User: An exposed methionine on CheY, the chemotaxis protein of Listeria monocytogenes serovar 1/2a, sits where several parts of a 92-residue minibinder converge.

Target: MLKLLIVDDAMFMRTMIKNIVKDSDFEVVAEAENGLEAVKKYDEVKPDIVTLDITMPEMDGLEALAQIMAKDPSAKVIMCSAMGQQGMVVDAIKKGAKDFIVKPFQADRVLEALEKAAK

Starting binder: MSKKELRKQAKIFLRFALGWELFMLPPEEKEKVRKMAKKLKDKEYRKKFVKAQEKFRKKMYGIEDEPFKKMLKELIEMPAEEIKEVVEEVLQ

In silico complex, binder last:
């Protein structure tokens, strides 16, 4: 089982991802509601992969990505974006994100992104 | 979950549900969403909105957990002024 950390301030989005991955090779080992919590939980649980929302309160998603990558350049982070956030997605990839998934999620797209990034 | 946390989550959910539809829809459909959103200060209209959202999220994503149901109940019961504030923020 690969360890997944889910970061999103919306509880229903975290539940959506948990339901998508329930029968997969990924186990949700922690959840975070903001960027500060995400950085702390990354260190605590040492996940194999992170799904990280961009649309948390101002700059938290992109800042959390930067902090995680600074501490662990091998970190595997998939950004979660809403439509219309294409400039932020480009910035996230430049900062080291492995991929992105677009809300509302399609289960097969989420699983494909997770499997690809975990390789 | 505290009532304060349920209300926070209800506002986040409402911003998402309205904002996403406004972004994705063609202009004539966006006006329908704006008109519907303005009616959400009415508690009876919120009940209809919540019922539709609960059915959709269960069907599409299997979301039917107790925290989600409690959040939707809070969305119905929270003060109309707080609904108005979220709606105004989304509608700009």
């Amino acid at each position: 089982m690969l360890k997944l950390l889910i970061v999103d301030d919306a509880m229903f989005m975290r539940t959506m991802i948990k339901n998508i991955v329930k029968d997969s090779d990924f186990e949700v080992v922690a959840e975070a509601e903001n960027g500060l919590e995400a950085v702390k939980k990354y260190d605590e649980v040492k996940p194999d992969i992170v799904t990280l929302d961009i649309t948390m309160p101002e700059m938290d998603g992109l800042e959390a990505l930067a902090q995680i990558m600074a501490k662990d350049p091998s970190a595997k982070v998939i950004m979660c974006s809403a439509m219309g956030q294409q400039g932020m997605v480009v910035d996230a990839i430049k900062k080291g994100a492995k991929d992105f998934i677009v809300k509302p999620f399609q289960a097969d797209r989420v699983l494909e992104a997770l499997e690809k990034a975990a390789k | 979950m505290s009532k304060k946390e349920l209300r926070k989550q209800a506002k986040i959910f409402l911003r998402f549900a309205l904002g996403w539809e406004l972004f994705m829809l063609p202009p004539e459909e966006k006006e329908k969403v704006r008109k519907m959103a303005k009616k959400l200060k009415d508690k009876e209209y919120r009940k209809k909105f919540v019922k539709a959202q609960e059915k959709f999220r269960k069907k599409m994503y299997g979301i039917e957990d107790e925290p989600f149901k409690k959040m939707l109940k809070e969305l119905i019961e929270m003060p109309a002024e707080e609904i108005k504030e979220v709606v105004e923020e989304v509608l700009q």

How do they meet?

Expert: All structures and outcomes here are computed, not measured. That methionine, target M11, is surrounded by binder M1, Q9, P67 and M71. The binder's first helix also covers target F12, M13 and P104, while helix 3 and the following loop reach target T15, M16 and N19.

User: Binder Q9, in helix 1, hydrogen-bonds to the backbone of target D9 and M11. What would you expect from Q9F?

Expert: Much weaker binding is expected, so the starting design stays. The mutant has no reliably predicted pose. Phenylalanine's side chain cannot make those hydrogen bonds, which probably help position the helix.

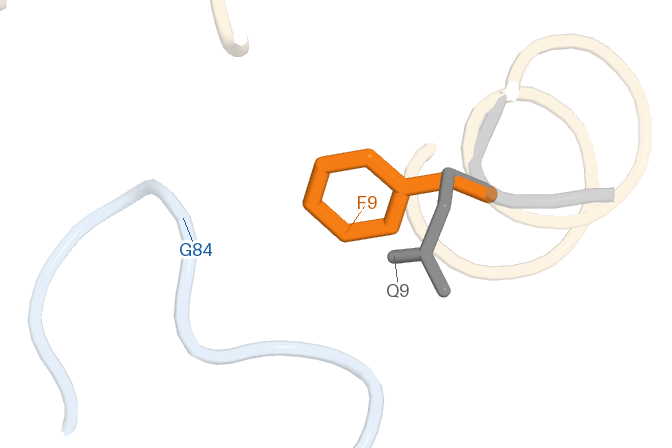
Q9F near target G84, with the old binder overlaid on the new pose, the old side chain gray, the new orange and the target blue. Throughout, dashed lines are the polar contacts of just the one model drawn; the text counts only contacts that most of the models share.

User: Binder F16, in helix 1, lies against target F12, M13 and K103, while loop residue L25 makes no lasting contact. Would F16Y/L25G be expected to bind less well?

Expert: No, far better binding is predicted, and this becomes the current lead. Y16 rests on target M13 and K103. Binder R57 gains a hydrogen bond to the target F12 backbone, though backbone bonds to target N19 disappear. A hydroxyl may suit the lysine's polar surroundings, or glycine may relax the loop; neither mutation is isolated.

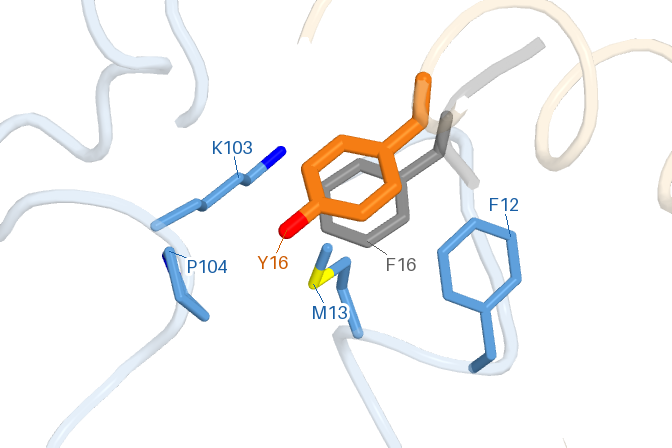
F16Y with target F12, M13, K103 and P104.

User: Binder F23, in helix 1, touches target M83 and G84. Would F23I tighten or loosen the grip?

Expert: Neither, the prediction suggests, so F23 stays. Isoleucine still reaches M83, which may be enough here.

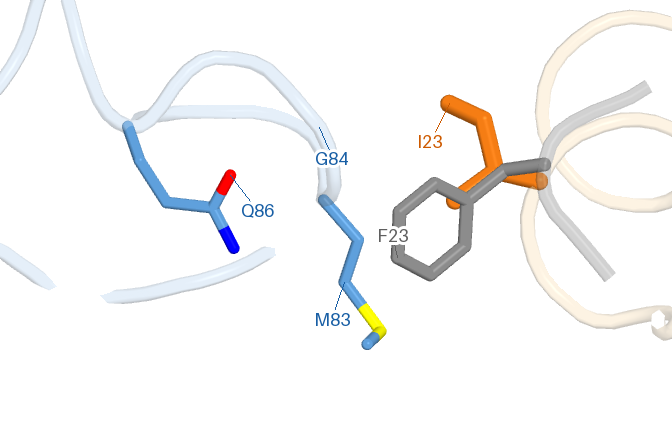
F23I with target M83, G84 and Q86.

User: Binder R57, in helix 3, has that bond to the target F12 backbone. What should I expect from R57L?

Expert: Expect stronger binding, making this the current lead. Leucine sits against F12, while binder Y16 and Y61 gain hydrogen bonds to target K103 and N19, respectively. A nonpolar neighbor plausibly suits F12 better than a charged one.

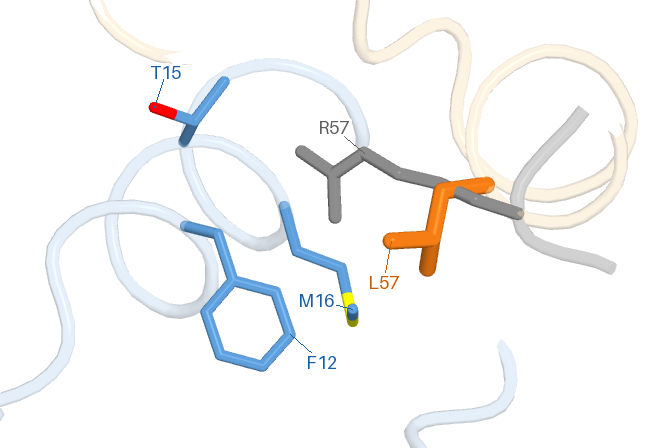
R57L with target F12, T15 and M16.

User: Binder M1 and Q9 contact target M11, F13 in helix 1 meets target F12, and the loop backbone at G62 bonds to target N19. Would M1V/Q9M/F13Y/G62Y be expected to bind less well than the current lead?

Expert: Yes, far weaker binding is predicted, and the mutant is dropped. No dependable pose emerges. Losing glutamine's hydrogen bonds is a plausible cause, but any of these mutations could contribute.

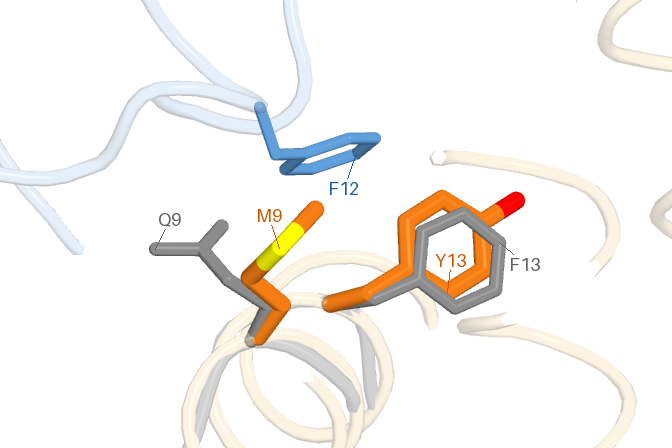
Q9M and F13Y near target F12, with the old binder overlaid on the new pose.

User: Binder K8, in helix 1, forms a salt bridge with target E33. Would K8R tighten or loosen the grip?

Expert: Neither is predicted, so the current lead stands. Arginine preserves the charge and the bridge, which probably explains the tie.

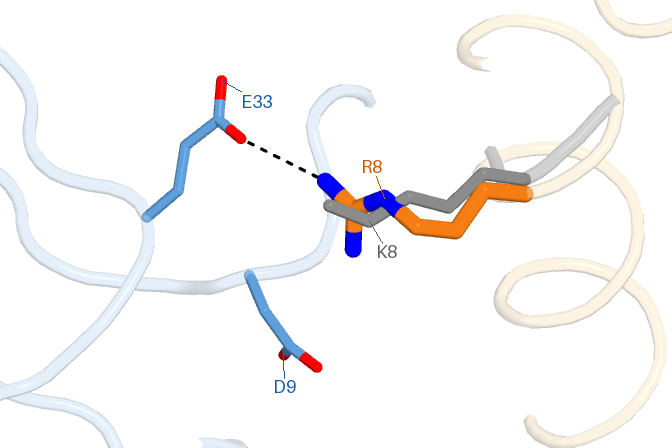
K8R with target D9 and E33.

User: What would you expect if Q9L replaced the glutamine bonded to the target's D9 and M11 backbone?

Expert: Much weaker binding is expected; Q9 stays. The pose becomes uncertain. Leucine is near glutamine's size, so lost polarity seems a better explanation than bulk.

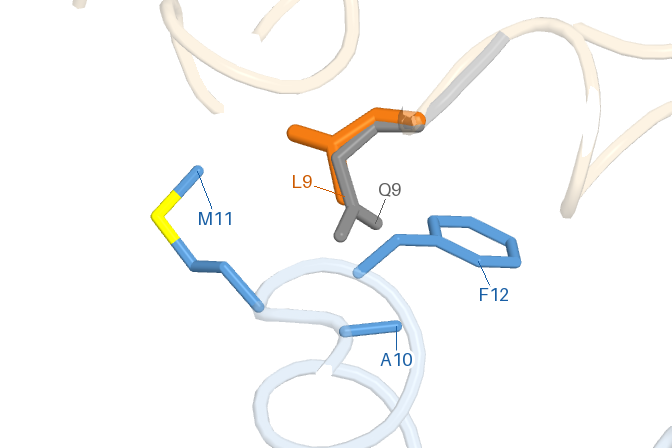
Q9L with target A10, M11 and F12, with the old binder overlaid on the new pose.

User: Binder P67, in helix 4, leans on target M11. Is P67V predicted to bind less well than the current lead?

Expert: Yes, weaker binding is expected, so proline stays. Valine still touches M11, but binder I12 loses target D9 and binder W20 loses target P104. Proline's rigidity may help align the wider interface.

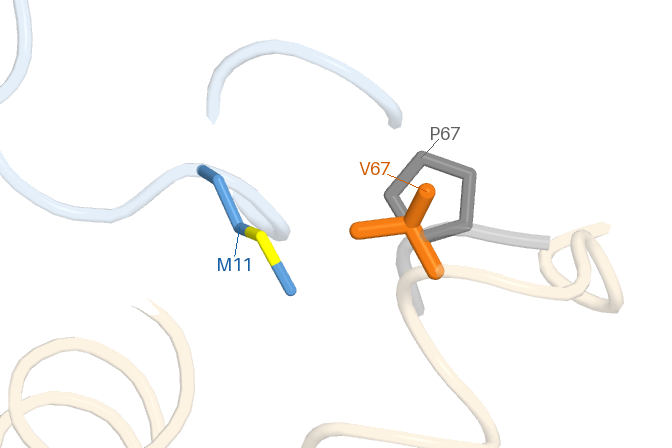
P67V with target M11.

User: Binder W20, in helix 1, spans target F12, M13 and P104. Would W20T tighten or loosen the grip?

Expert: Tighten it slightly, by prediction, and this becomes the current lead. Threonine only grazes P104, binder F23 gains target G84, and binder Y16 loses its bond to target K103. These contacts don't readily explain the gain.

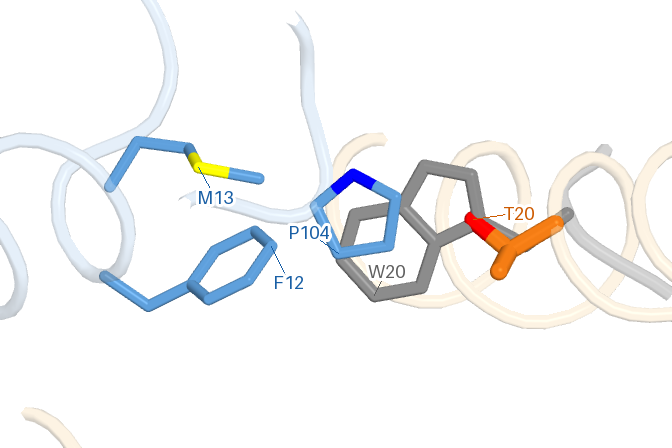
W20T with target F12, M13 and P104.

User: Binder F23 touches target M83 and G84. In the binder's loop, I63 covers target T15 and M16, and D65 brushes T15. Binder F68, in helix 4, meets target F12. What would you expect from F23Y/I63F/D65H/F68V?

Expert: Far weaker binding is expected, so none is kept. Y23 retains its partners, and H65 and V68 settle against T15. F63 trades M16 for target N19, and binder G62 loses its N19 bond. A disturbed loop may be responsible, though the mutations cannot be separated.

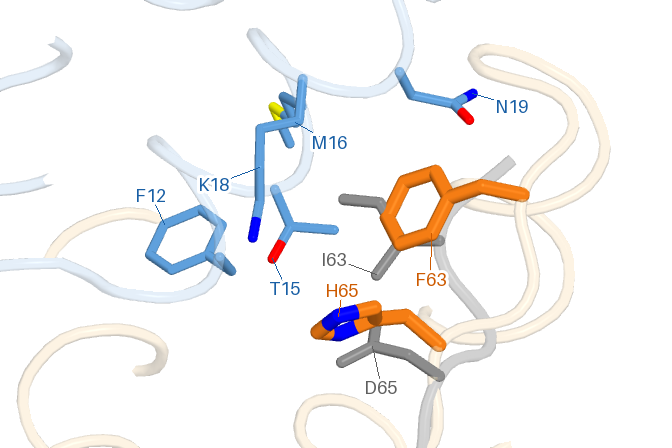
I63F and D65H with target F12, T15, M16, K18 and N19.

User: Binder F23 still meets target M83 and G84, while V33, in helix 2, has no stable target contact. Would F23I/V33I be expected to bind less well?

Expert: Yes, weaker binding is predicted, and the current lead stands. I23 only skims target A82 and M83. F23I alone looks neutral with W20 present, so either V33I is costly or the ring matters more beside the smaller T20.

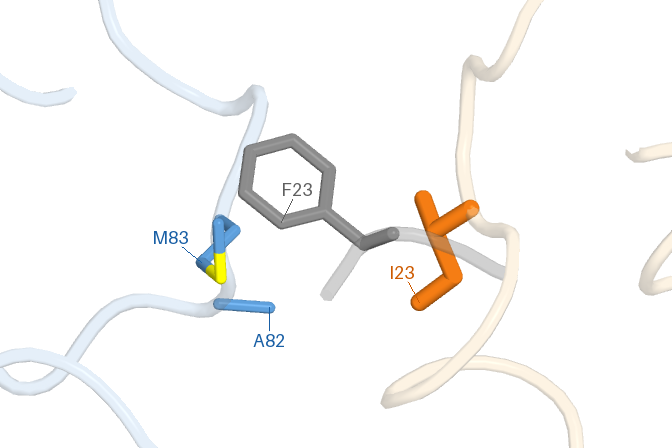
F23I with target A82 and M83, with the old binder overlaid on the new pose.

User: In binder helix 1, K8 now just brushes target E33, I12 covers target D9 and A10, and E21 has no regular partner. Binder L57 grazes target F12 and M16. Would K8R/I12L/E21M/L57M tighten or loosen the grip?

Expert: Tighten it, according to the prediction, making this the current lead. R8 forms a salt bridge with target D9, and binder Q9 gains target A10. L12 and M57 keep their predecessors' contacts, and M21 has no steady one. The bridge may help, but K8R alone is neutral in an earlier lead, so no single mutation earns the credit.

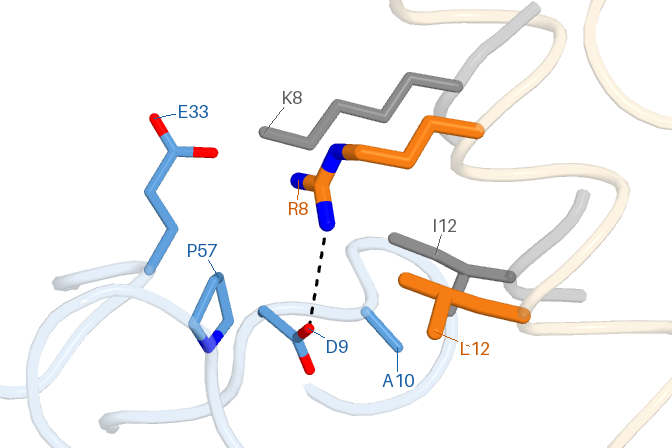
I12L and K8R with target D9, A10, E33 and P57.

User: Binder L12 contacts target D9 and A10. Further along helix 1, F23 and M24 share target M83, and M24 also reaches target P104. Binder I63 covers target T15 and M16. What would you expect from L12M/F23M/M24Y/I63Y?

Expert: Much weaker binding is predicted; the mutant is discarded. Both new methionines keep the existing contacts. Y24 hydrogen-bonds to the target backbone at M83 and K103, and Y63 at F12 and M16, yet binder G62 loses target N19. The added bonds may not repay the cost of fitting larger rings, though the cause remains unresolved.

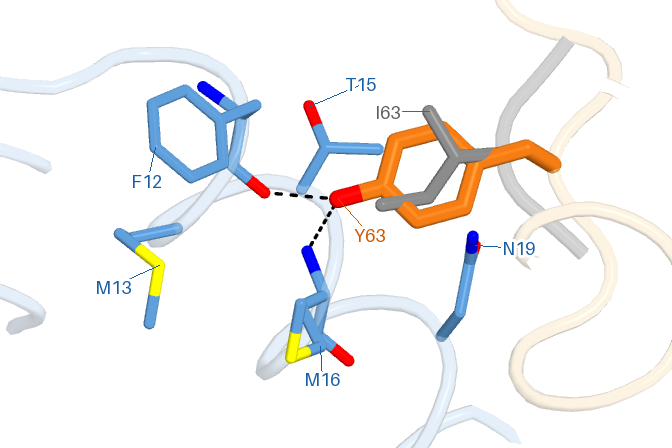
I63Y with target F12, M13, T15, M16 and N19.

User: Binder Q9 bonds to the backbone of target D9 and M11, while G19, in the same helix, has no consistent contact. Would Q9E/G19S be expected to bind less well?

Expert: No, comparable binding is predicted, and the current lead stays. E9 keeps the M11 bond, binder R8 picks up the D9 backbone, and S19 brushes target M83. Glutamate's similar shape and polarity probably preserve part of glutamine's role.

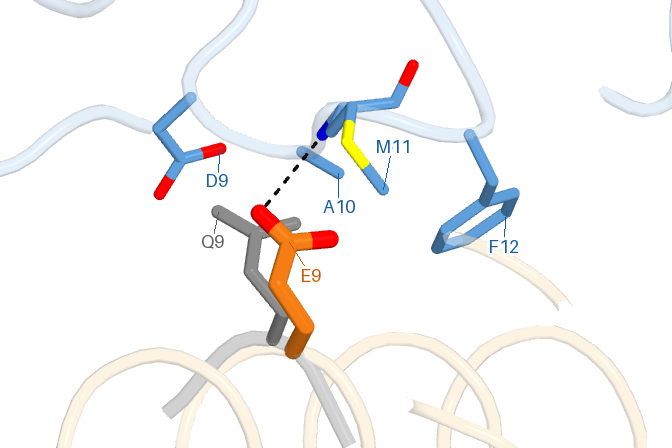
Q9E with target D9, A10, M11 and F12.

User: Which design comes out best overall?

Expert: The one carrying K8R/I12L/F16Y/W20T/E21M/L25G/R57M, which is predicted to bind far better than the start, with a confidently modelled interface.

Final binder: MSKKELRRQAKLFLRYALGTMLFMGPPEEKEKVRKMAKKLKDKEYRKKFVKAQEKFMKKMYGIEDEPFKKMLKELIEMPAEEIKEVVEEVLQ

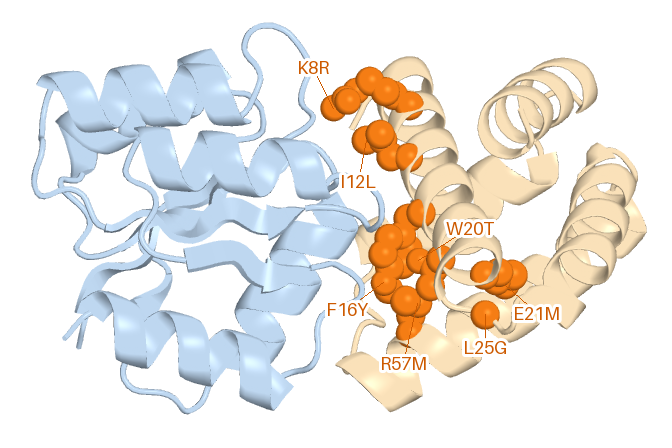
The final complex, with the target pale blue, the binder pale orange and side chains that differ from the start as orange spheres.

User: What does this target want from a binder?

Expert: The predictions favor glutamine at binder position 9, bonding to the target backbone around M11; glutamate appears tolerated. They favor nonpolar cover on target M11 from binder M1, P67 and M71, and on target F12 from binder F13 and F68, with a nonpolar residue over arginine at 57.

The best design also sets Y16 against target F12, M13 and P104, F23 and M24 against target M83, and R8 and L12 against target D9. Its G62 and I63 loop holds target T15, M16 and N19, and position 20 needs no large ring.

The predictions disfavor hydrophobic replacements for Q9 and valine at 67. Aromatic residues at 63 also look risky, although that evidence comes only from combined mutations.